# Reading a Nanobody Interface on a Bacterial Oxidoreductase

Our target is an NAD(P)-dependent oxidoreductase from bacteria, a member of a broad class of enzymes that use a nicotinamide cofactor to move electrons. The sequence shown may be one domain of it.

Target sequence: MSKIIAQSIAFVYAPDAPQPVTEDAPLLDFAEPTYGETARAVHSLEQQITTDPAFIGVVLRYGCLYGAGTGFDAPVDFAPPVHAEAAAYAAVLALQCEQSGIYNAADDDARLSSEKAKRELGFDAGFRL

The site mixes characters. Target residues F11, F72 and F78 offer aromatic surface, T34, Y35 and T38 add polar groups on a helix, and the loops around Y13 and G71 expose backbone. D77 and R111 bring charge.

The binder is a nanobody, a single antibody domain that makes most of its contacts through three loops, CDR1 to CDR3.

Starting binder sequence: QVQLQESGGGLVQPGGSLRLSCAASGSSFGVIFIGWYRQAPGKQREPVAISKLSGSLWYAEPVKGRFTISRDNAQNKVYLQMNSLKPEDTAVYYCWLYKYFTEEISWGQGTQVTVSS

In silico complex, binder last:
Amino acid sequence: MSKIIAQSIAFVYAPDAPQPVTEDAPLLDFAEPTYGETARAVHSLEQQITTDPAFIGVVLRYGCLYGAGTGFDAPVDFAPPVHAEAAAYAAVLALQCEQSGIYNAADDDARLSSEKAKRELGFDAGFRL
Amino acid sequence: QVQLQESGGGLVQPGGSLRLSCAASGSSFGVIFIGWYRQAPGKQREPVAISKLSGSLWYAEPVKGRFTISRDNAQNKVYLQMNSLKPEDTAVYYCWLYKYFTEEISWGQGTQVTVSS
Repeated sequence: MSKIIAQSIAFVYAPDAPQPVTEDAPLLDFAEPTYGETARAVHSLEQQITTDPAFIGVVLRYGCLYGAGTGFDAPVDFAPPVHAEAAAYAAVLALQCEQSGIYNAADDDARLSSEKAKRELGFDAGFRL
Repeated sequence: QVQLQESGGGLVQPGGSLRLSCAASGSSFGVIFIGWYRQAPGKQREPVAISKLSGSLWYAEPVKGRFTISRDNAQNKVYLQMNSLKPEDTAVYYCWLYKYFTEEISWGQGTQVTVSS
């Protein structure tokens, strides 16, 4: 069976979701006039990846990427961050998945849980190449 | 590419207030963070107030309770209301946004805020 690993973002959750936010939390209202169109597009991508029975689709909702080749040299404070090398390795780990799923992948942060990725993928936010 | 233009900076006495405005042109598609950074003389740019795709707001600790970020969708503007201003708030303030799909950062040209007796 073919596998697809797709990058997404951990910023689509409803603002009143209990923290730390898990992958089961409700999403932002798509009617929201500033961000709703973007949230709808992210959701549509995730659904296309995870619900097609032709392949195993894994979605990685990354924190705010930092490191070489990103827009941030260091982790930001305003959102859960993740180092680009740890994020890239999470995609390698996701090749082991035997079923479709959605995973948060970020540095430890009180706002967002990456425990599913740690448990199921072996995600390590400290990984460096 | 989104164009950002700030206004509303100036000289104000300690304890005073200013309201910064940022006019954005272009599509908001893909924007996941929008807000304000500042740069004091000899310092690196730092985030001040960020509106996130989730709808939640983030404020740097030194400005919590004094600054408020808001948006006027009808005018396509983002505001920073700055109350109880202190000399340490003196900086160039930049409107800023980040687009997810292109990983593109956009900056305005900056507006000077000076808090002095």

Numbering runs sequentially along each chain. The structures here are models, and whether each change helps, hurts or does nothing for binding is a computed judgement, not a measurement. Each variant is compared with the incumbent, the best design so far.

## Variant 1: F101I

We begin in CDR3. The binder's F101 makes only slight contact with A41 and V42 of the target, and the change swaps its aromatic ring for a smaller, branched aliphatic chain.

Predicted binding is essentially unchanged, and the starting design remains the incumbent. I101 has no lasting contact with the target. Since F101 had little contact to lose, a neutral result is plausible.

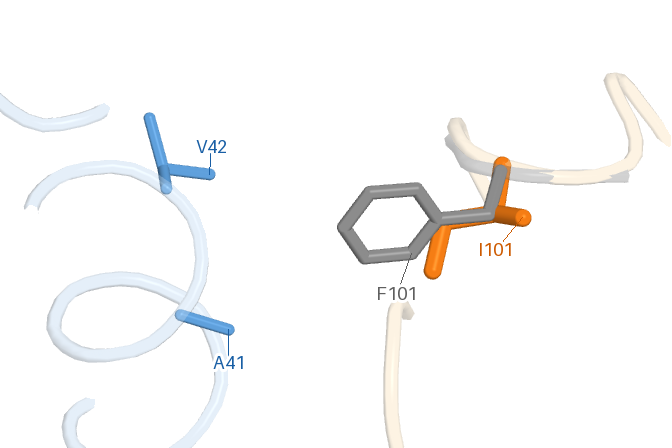
Close-up of F101I, with the old side chain in gray, the new one in orange and target residues A41 and V42 in blue. Each close-up shows one of several predicted models, with close polar atoms joined by dashes; the description keeps to bonds found in a majority of the models.

## Variant 2: Y100Q

Next door, the binder's Y100 uses its side chain to hydrogen-bond to the backbone of target Q7, and it also rests against S8 and I9. The change replaces the aromatic ring with a flexible amide.

The change is predicted to be neutral, so Y100 stays. Q100 hydrogen-bonds to the backbone of G63 and L65 and touches I9 and L65, while neighboring F101 picks up S8 and I9. Probably the new polar contacts make up for the lost ring.

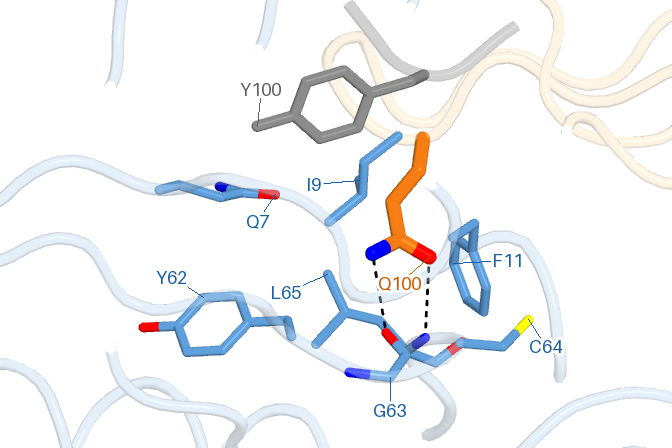
Close-up of Y100Q, with target residues Q7, I9, F11, Y62, G63, C64 and L65.

## Variant 3: S54N/I105Q

Two changes arrive together. In CDR2, S54 shares a backbone-to-backbone hydrogen bond with target F11. In CDR3, I105 lies against G71. Both positions receive an amide side chain.

This variant scores above the incumbent and replaces it, so N54 and Q105 carry forward. N54 now hydrogen-bonds to the backbone of Y13 and contacts P15 and L28; Q105 hydrogen-bonds to the backbone of G71 and contacts F72. Amides suit exposed backbone, which may explain the gain, but the pair doesn't tell us how to divide the credit.

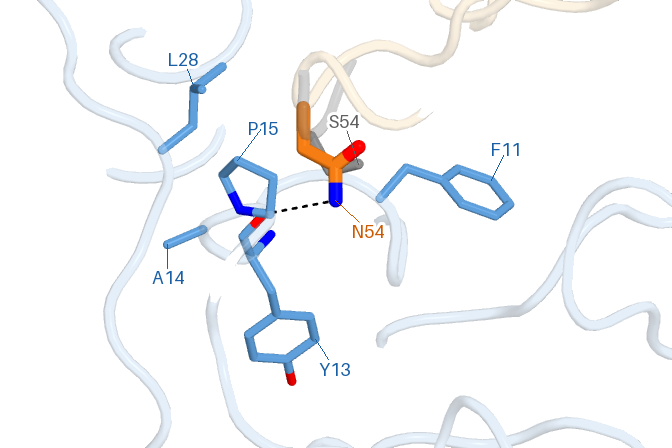
Close-up of S54N, with target residues F11, Y13, A14, P15 and L28.

## Variant 4: G30N

In CDR1, the backbone of G30 hydrogen-bonds to target T38. The change gives this bare position a small polar side chain.

Predicted binding holds level, and G30 is kept. N30 loses the hydrogen bond and only grazes T38, and Y100 gives up its contact with Q7. The lost contacts would suggest a penalty, yet none appears; perhaps that single hydrogen bond contributes little overall.

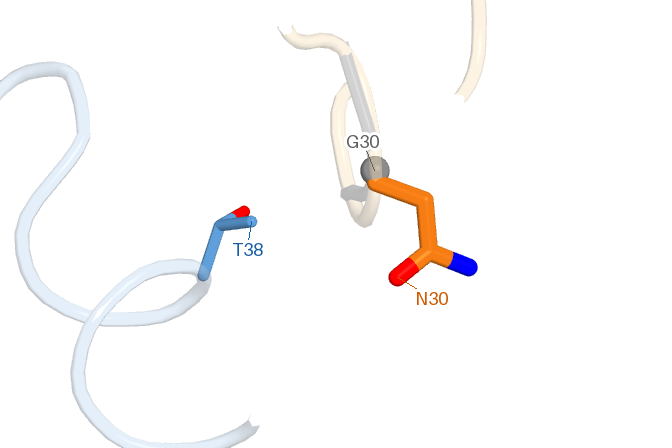
Close-up of G30N, with target residue T38.

## Variant 5: L53Y/N54Q

Back to CDR2. L53 sits among F11, V12, L28, Y35 and T38 of the target, and N54 makes the contacts described above. One change turns leucine into a larger, partly polar aromatic; the other lengthens the amide by one carbon.

Predicted binding is reduced, and the incumbent stands. Y53 keeps F11, V12 and Y35 but loses L28 and T38. Q54 still hydrogen-bonds to the backbone of Y13 and touches P15, but not L28. The lost nonpolar contact may matter, though the two changes can't be separated.

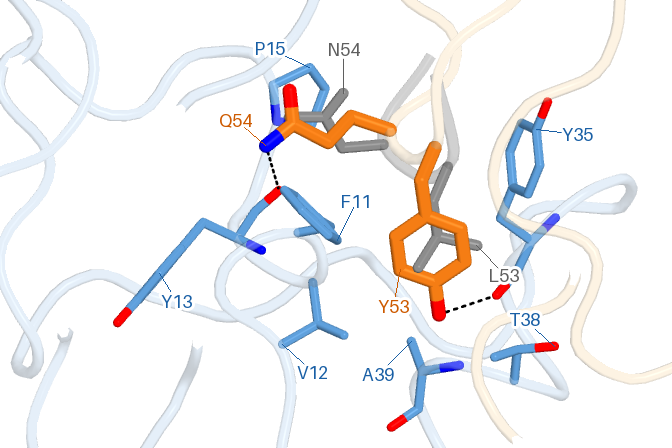
Close-up of L53Y/N54Q, with target residues F11, V12, Y13, P15, Y35, T38 and A39.

## Variant 6: F33Y

The binder's F33, in CDR1, is surrounded by target residues F11, C64, F78 and A79. This change adds a single hydroxyl to its ring.

The change scores level with the incumbent, which stays in place. Y33 keeps F11, F78 and A79 but drops C64, and nearby L53 and R71 lose some contacts too. Most likely the retained aromatic ring preserves what matters here, with the hydroxyl neither earning nor costing much.

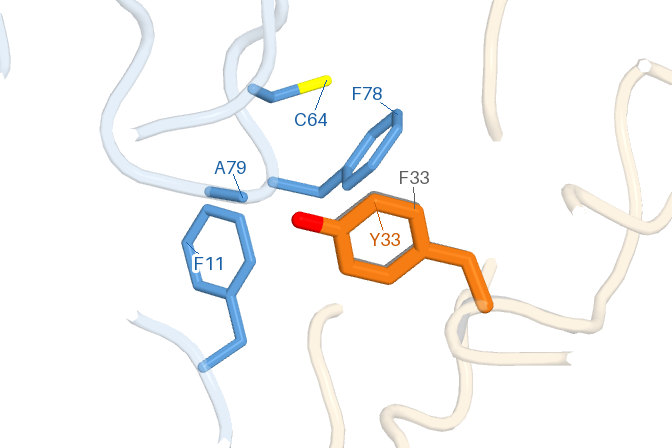
Close-up of F33Y, with target residues F11, C64, F78 and A79.

## Variant 7: F33W/W58F

Position 33 returns, now with a bulkier ring, alongside a change in CDR2. There W58 lies against D77 and F78 of the target, and phenylalanine offers a smaller aromatic surface.

Together these changes are predicted to be deleterious, and neither is adopted. Both new residues touch the same target residues as the old ones, but N54 loses its hydrogen bond to the backbone of Y13. Changing ring size at two places may disturb the fit nearby; which change does the damage is unresolved.

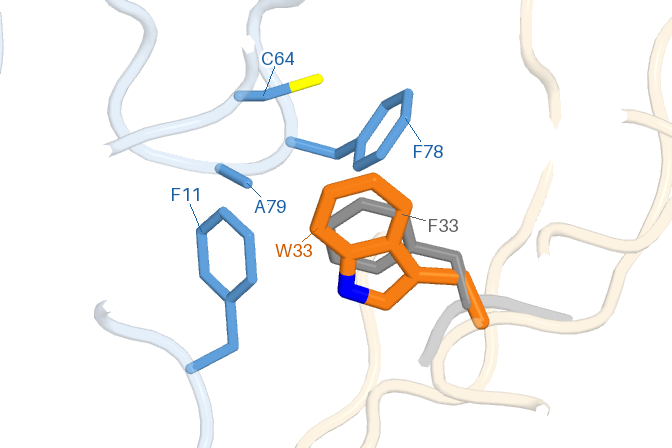
Close-up of F33W, with target residues F11, C64, F78 and A79.

## Variant 8: W58V

Now position 58 changes alone. W58 still lies against D77 and F78, and valine replaces its broad aromatic surface with a small aliphatic one.

This is expected to reduce affinity, and by a wide margin; W58 stays. V58 reaches F78 but not D77, the binder's P47 loses F78, and N54 again loses its hydrogen bond to Y13. The likely reason is size: valine is too small to replace tryptophan's contact surface.

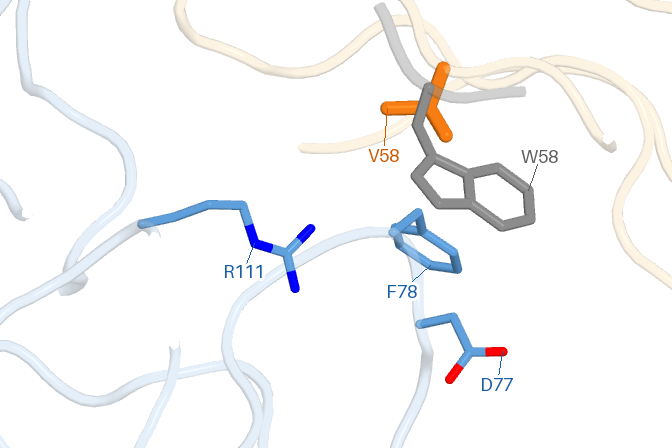
Close-up of W58V, with target residues D77, F78 and R111.

## Variant 9: W58Y/E103Q

W58 now becomes tyrosine, aromatic but smaller and with a hydroxyl. In CDR3, E103, which makes only light contact with Q7, L65 and G69, becomes its neutral amide counterpart.

The pair scores below the incumbent, and both changes are dropped. Y58 keeps D77 and F78 and even gains a hydrogen bond to D77, while Q103 settles against L65. That extra bond evidently isn't enough. Tryptophan's larger surface may be hard to replace, but E103Q could share the blame.

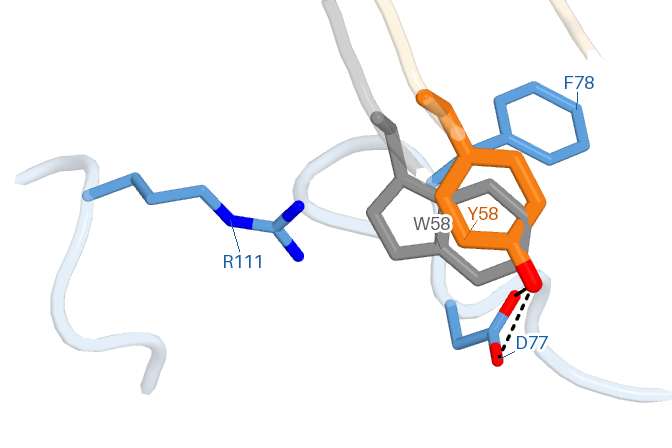
Close-up of W58Y, with target residues D77, F78 and R111.

## Variant 10: S28H

At the start of CDR1, S28 has only marginal contact with target T34 and T38. Histidine brings a larger, polar aromatic ring.

The change is predicted to be beneficial, and H28 enters the incumbent. It makes firm contact with T34. The neighborhood shifts as well: N73 trades its hydrogen bond to T34 for packing contact, and R71 moves off T34. A plausible reason is that histidine's size lets it cover a threonine that serine hardly reached.

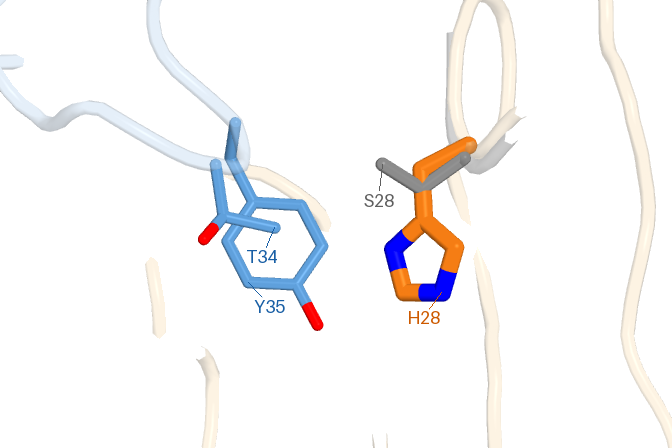
Close-up of S28H, with target residues T34 and Y35.

## Variant 11: K52N/L53Q

Two CDR2 neighbors change. K52 hydrogen-bonds to the backbone of F78 while sitting near R111, a like charge; asparagine removes the charge. L53, now touching Y35 and T38, becomes a polar amide.

Predicted binding falls, so K52 and L53 remain. N52 keeps the hydrogen bond to F78, and Q53 contacts F11 and Y35 but not T38. R71 gains a salt bridge with target E32, without rescuing the result. Putting a polar group in place of leucine is one likely cost, though K52N may contribute.

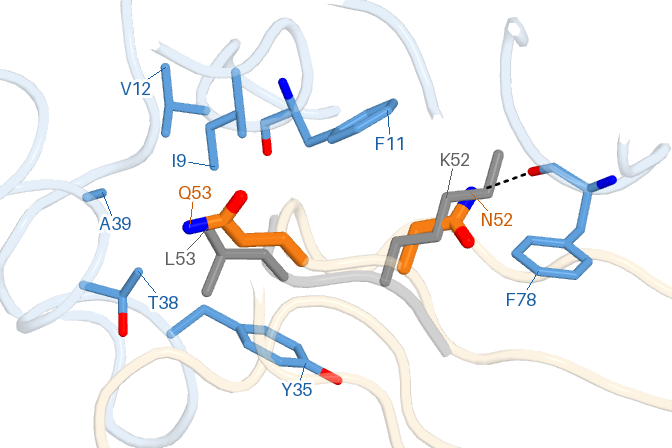
Close-up of K52N/L53Q, with target residues I9, F11, V12, Y35, T38, A39 and F78.

## Variant 12: T102E/E103K

In CDR3, T102 has no lasting contact with the target, and E103 only brushes the stretch from L65 to G71, along with Q7. The changes place a negative charge at 102 and reverse the charge at 103.

Predicted binding is improved, and both changes join the incumbent. E102 still makes no lasting contact. K103 lies against T70, and Y98 gains a side-chain hydrogen bond to the backbone of T70. Lysine's long chain may help cover this loop, but the benefit belongs to the pair.

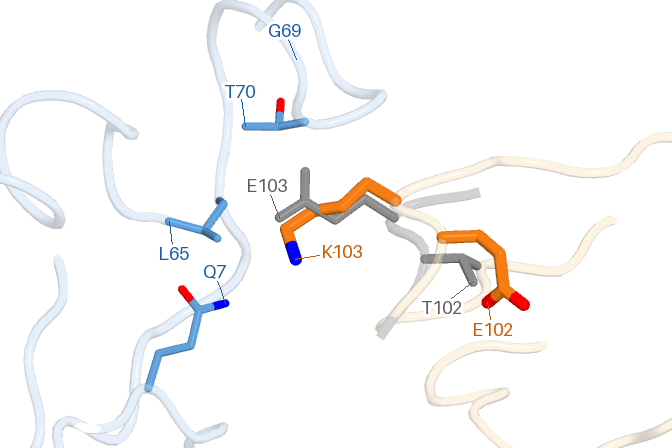
Close-up of T102E/E103K, with target residues Q7, L65, G69 and T70.

## Variant 13: I50Y/Q105S

I50, in CDR2, contacts target F78; the change makes it a much larger aromatic. Q105, with its hydrogen bond to the backbone of G71 and its contact with F72, is shortened to serine.

The variant scores far below the incumbent, which is retained. The model doesn't settle on a trustworthy arrangement of the two proteins, so there are no new contacts to interpret. Added bulk at 50 or the shortened side chain at 105 could be responsible; the structure can't say.

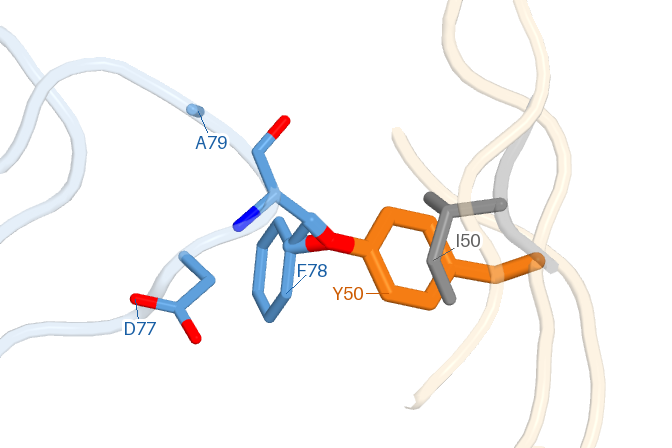
Close-up of I50Y, with target residues D77, F78 and A79.

## Variant 14: F33W

Tryptophan is back at position 33, this time alone. F33 still touches F11, C64, F78 and A79.

It is predicted to be strongly deleterious, and F33 stays. W33 contacts the same four target residues, so the loss isn't visible in its own contacts. Around it, though, F29 loses T38, L53 loses A39, and N54 trades F11 for P15. The larger ring probably crowds its surroundings, whereas tyrosine, closer in size to phenylalanine, was tolerated.

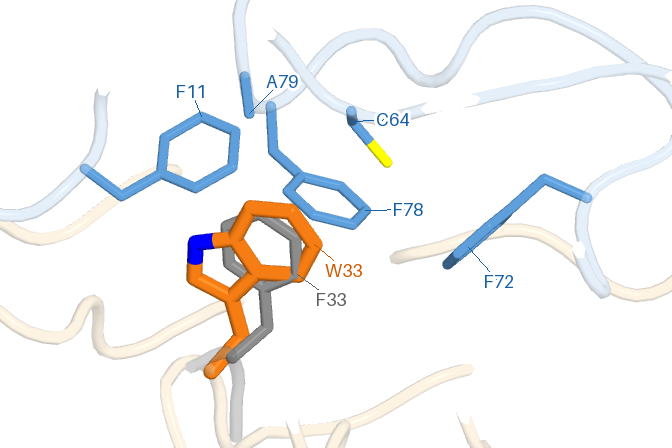
Close-up of F33W, with target residues F11, C64, F72, F78 and A79.

## Variant 15: V31L/I50V

Two conservative changes follow. V31, in CDR1, only skims T38 and gains one carbon as leucine. I50, on F78, loses one carbon as valine.

Predicted binding doesn't move appreciably, and the incumbent keeps V31 and I50. L31 still skims T38, and V50 still contacts F78. Both positions remain aliphatic and similar in size, which fits the neutral result.

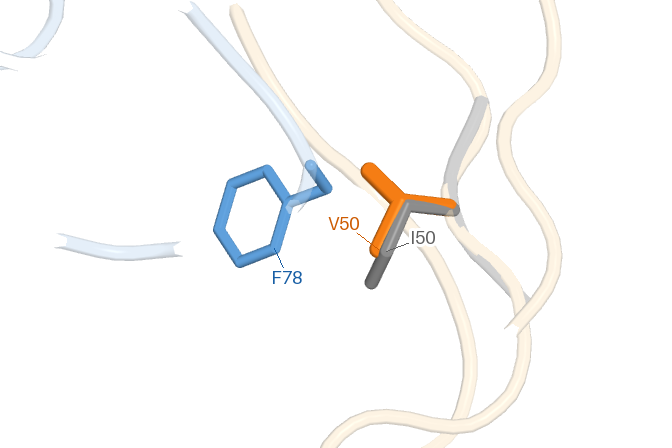
Close-up of I50V, with target residue F78.

## Variant 16: L53H

L53 now contacts T38 and A39 on the target helix. Histidine would bring a polar ring.

The change is expected to reduce affinity substantially, so L53 remains. Yet H53 gains plenty: a hydrogen bond to the backbone of F11, plus contacts with F11, V12 and Y35. It loses T38 and A39, and F29 also loses T38. More contacts don't mean better predicted binding; leucine's purely nonpolar character probably suits this spot better.

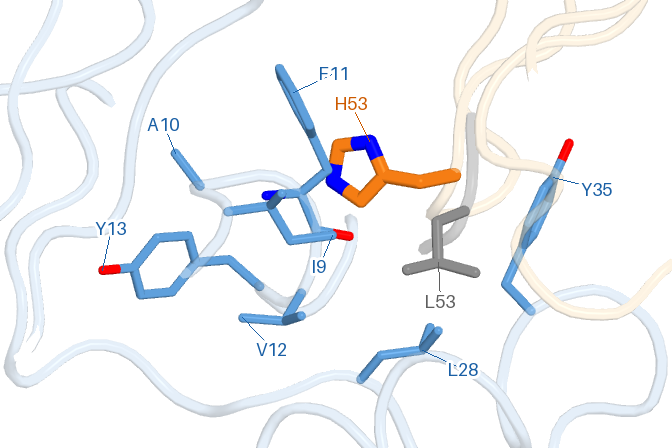
Close-up of L53H, with target residues I9, A10, F11, V12, Y13, L28 and Y35.

## Variant 17: Q105F

Finally, Q105 changes alone. Its amide hydrogen-bonds to the backbone of G71 and touches F72; phenylalanine could offer that ring an aromatic partner.

Predicted binding is reduced, and Q105 is kept. F105 holds on to F72 but loses the hydrogen bond to G71. Elsewhere, F33 loses C64 and L53 loses A39. The missing polar contact is a likely part of the cost.

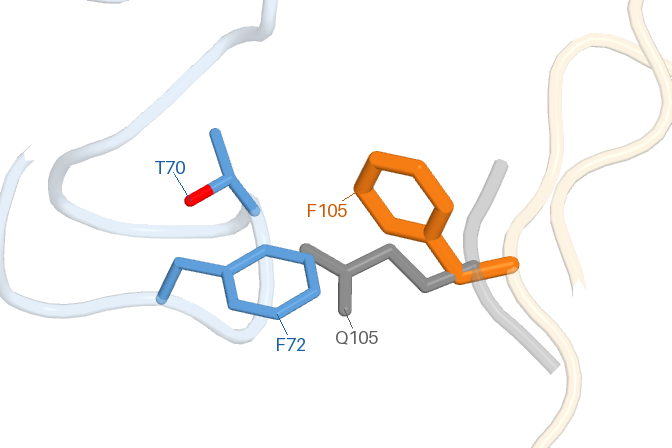
Close-up of Q105F, with the old binder laid onto the new pose and target residues T70 and F72.

## The design that emerges

The overall best is the incumbent from variant 12. It carries S28H, S54N, T102E, E103K and I105Q, and its predicted binding is far better than that of the starting design.

Final binder sequence: QVQLQESGGGLVQPGGSLRLSCAASGSHFGVIFIGWYRQAPGKQREPVAISKLNGSLWYAEPVKGRFTISRDNAQNKVYLQMNSLKPEDTAVYYCWLYKYFEKEQSWGQGTQVTVSS

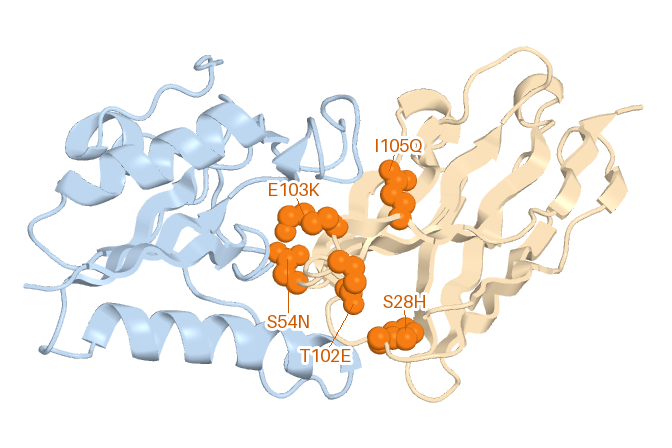
The whole final complex, with the target in pale blue, the binder in pale orange and the side chains that differ from the start as orange spheres.

## What this target wants from a binder

The predictions favor a nonpolar core with polar groups around it. At 33, keep a ring the size of phenylalanine or tyrosine, facing F11 and F78; tryptophan alone costs a great deal. At 58, keep tryptophan against D77 and F78: valine fares far worse, and the smaller aromatics also fell short, though each was tested with a partner. At 53, keep leucine. Histidine alone is much worse, and tyrosine and glutamine each appeared in losing pairs. At 50, a modest aliphatic residue facing F78 is sufficient.

Around that core, the loops favor side chains that can hydrogen-bond to exposed backbone. Glutamine at 105 reaches G71, and phenylalanine there does worse. Asparagine at 54 reaches Y13, but its own share of the gain was never isolated. Histidine at 28 is favored for covering T34. Lysine at 103, near T70, is promising but was tested only alongside T102E.

Positions 30, 100 and 101 tolerated the single changes tried, so they offer some freedom. What to avoid is extra bulk at 33, lost surface at 58, and polar replacements for leucine at 53, even when they appear to add contacts.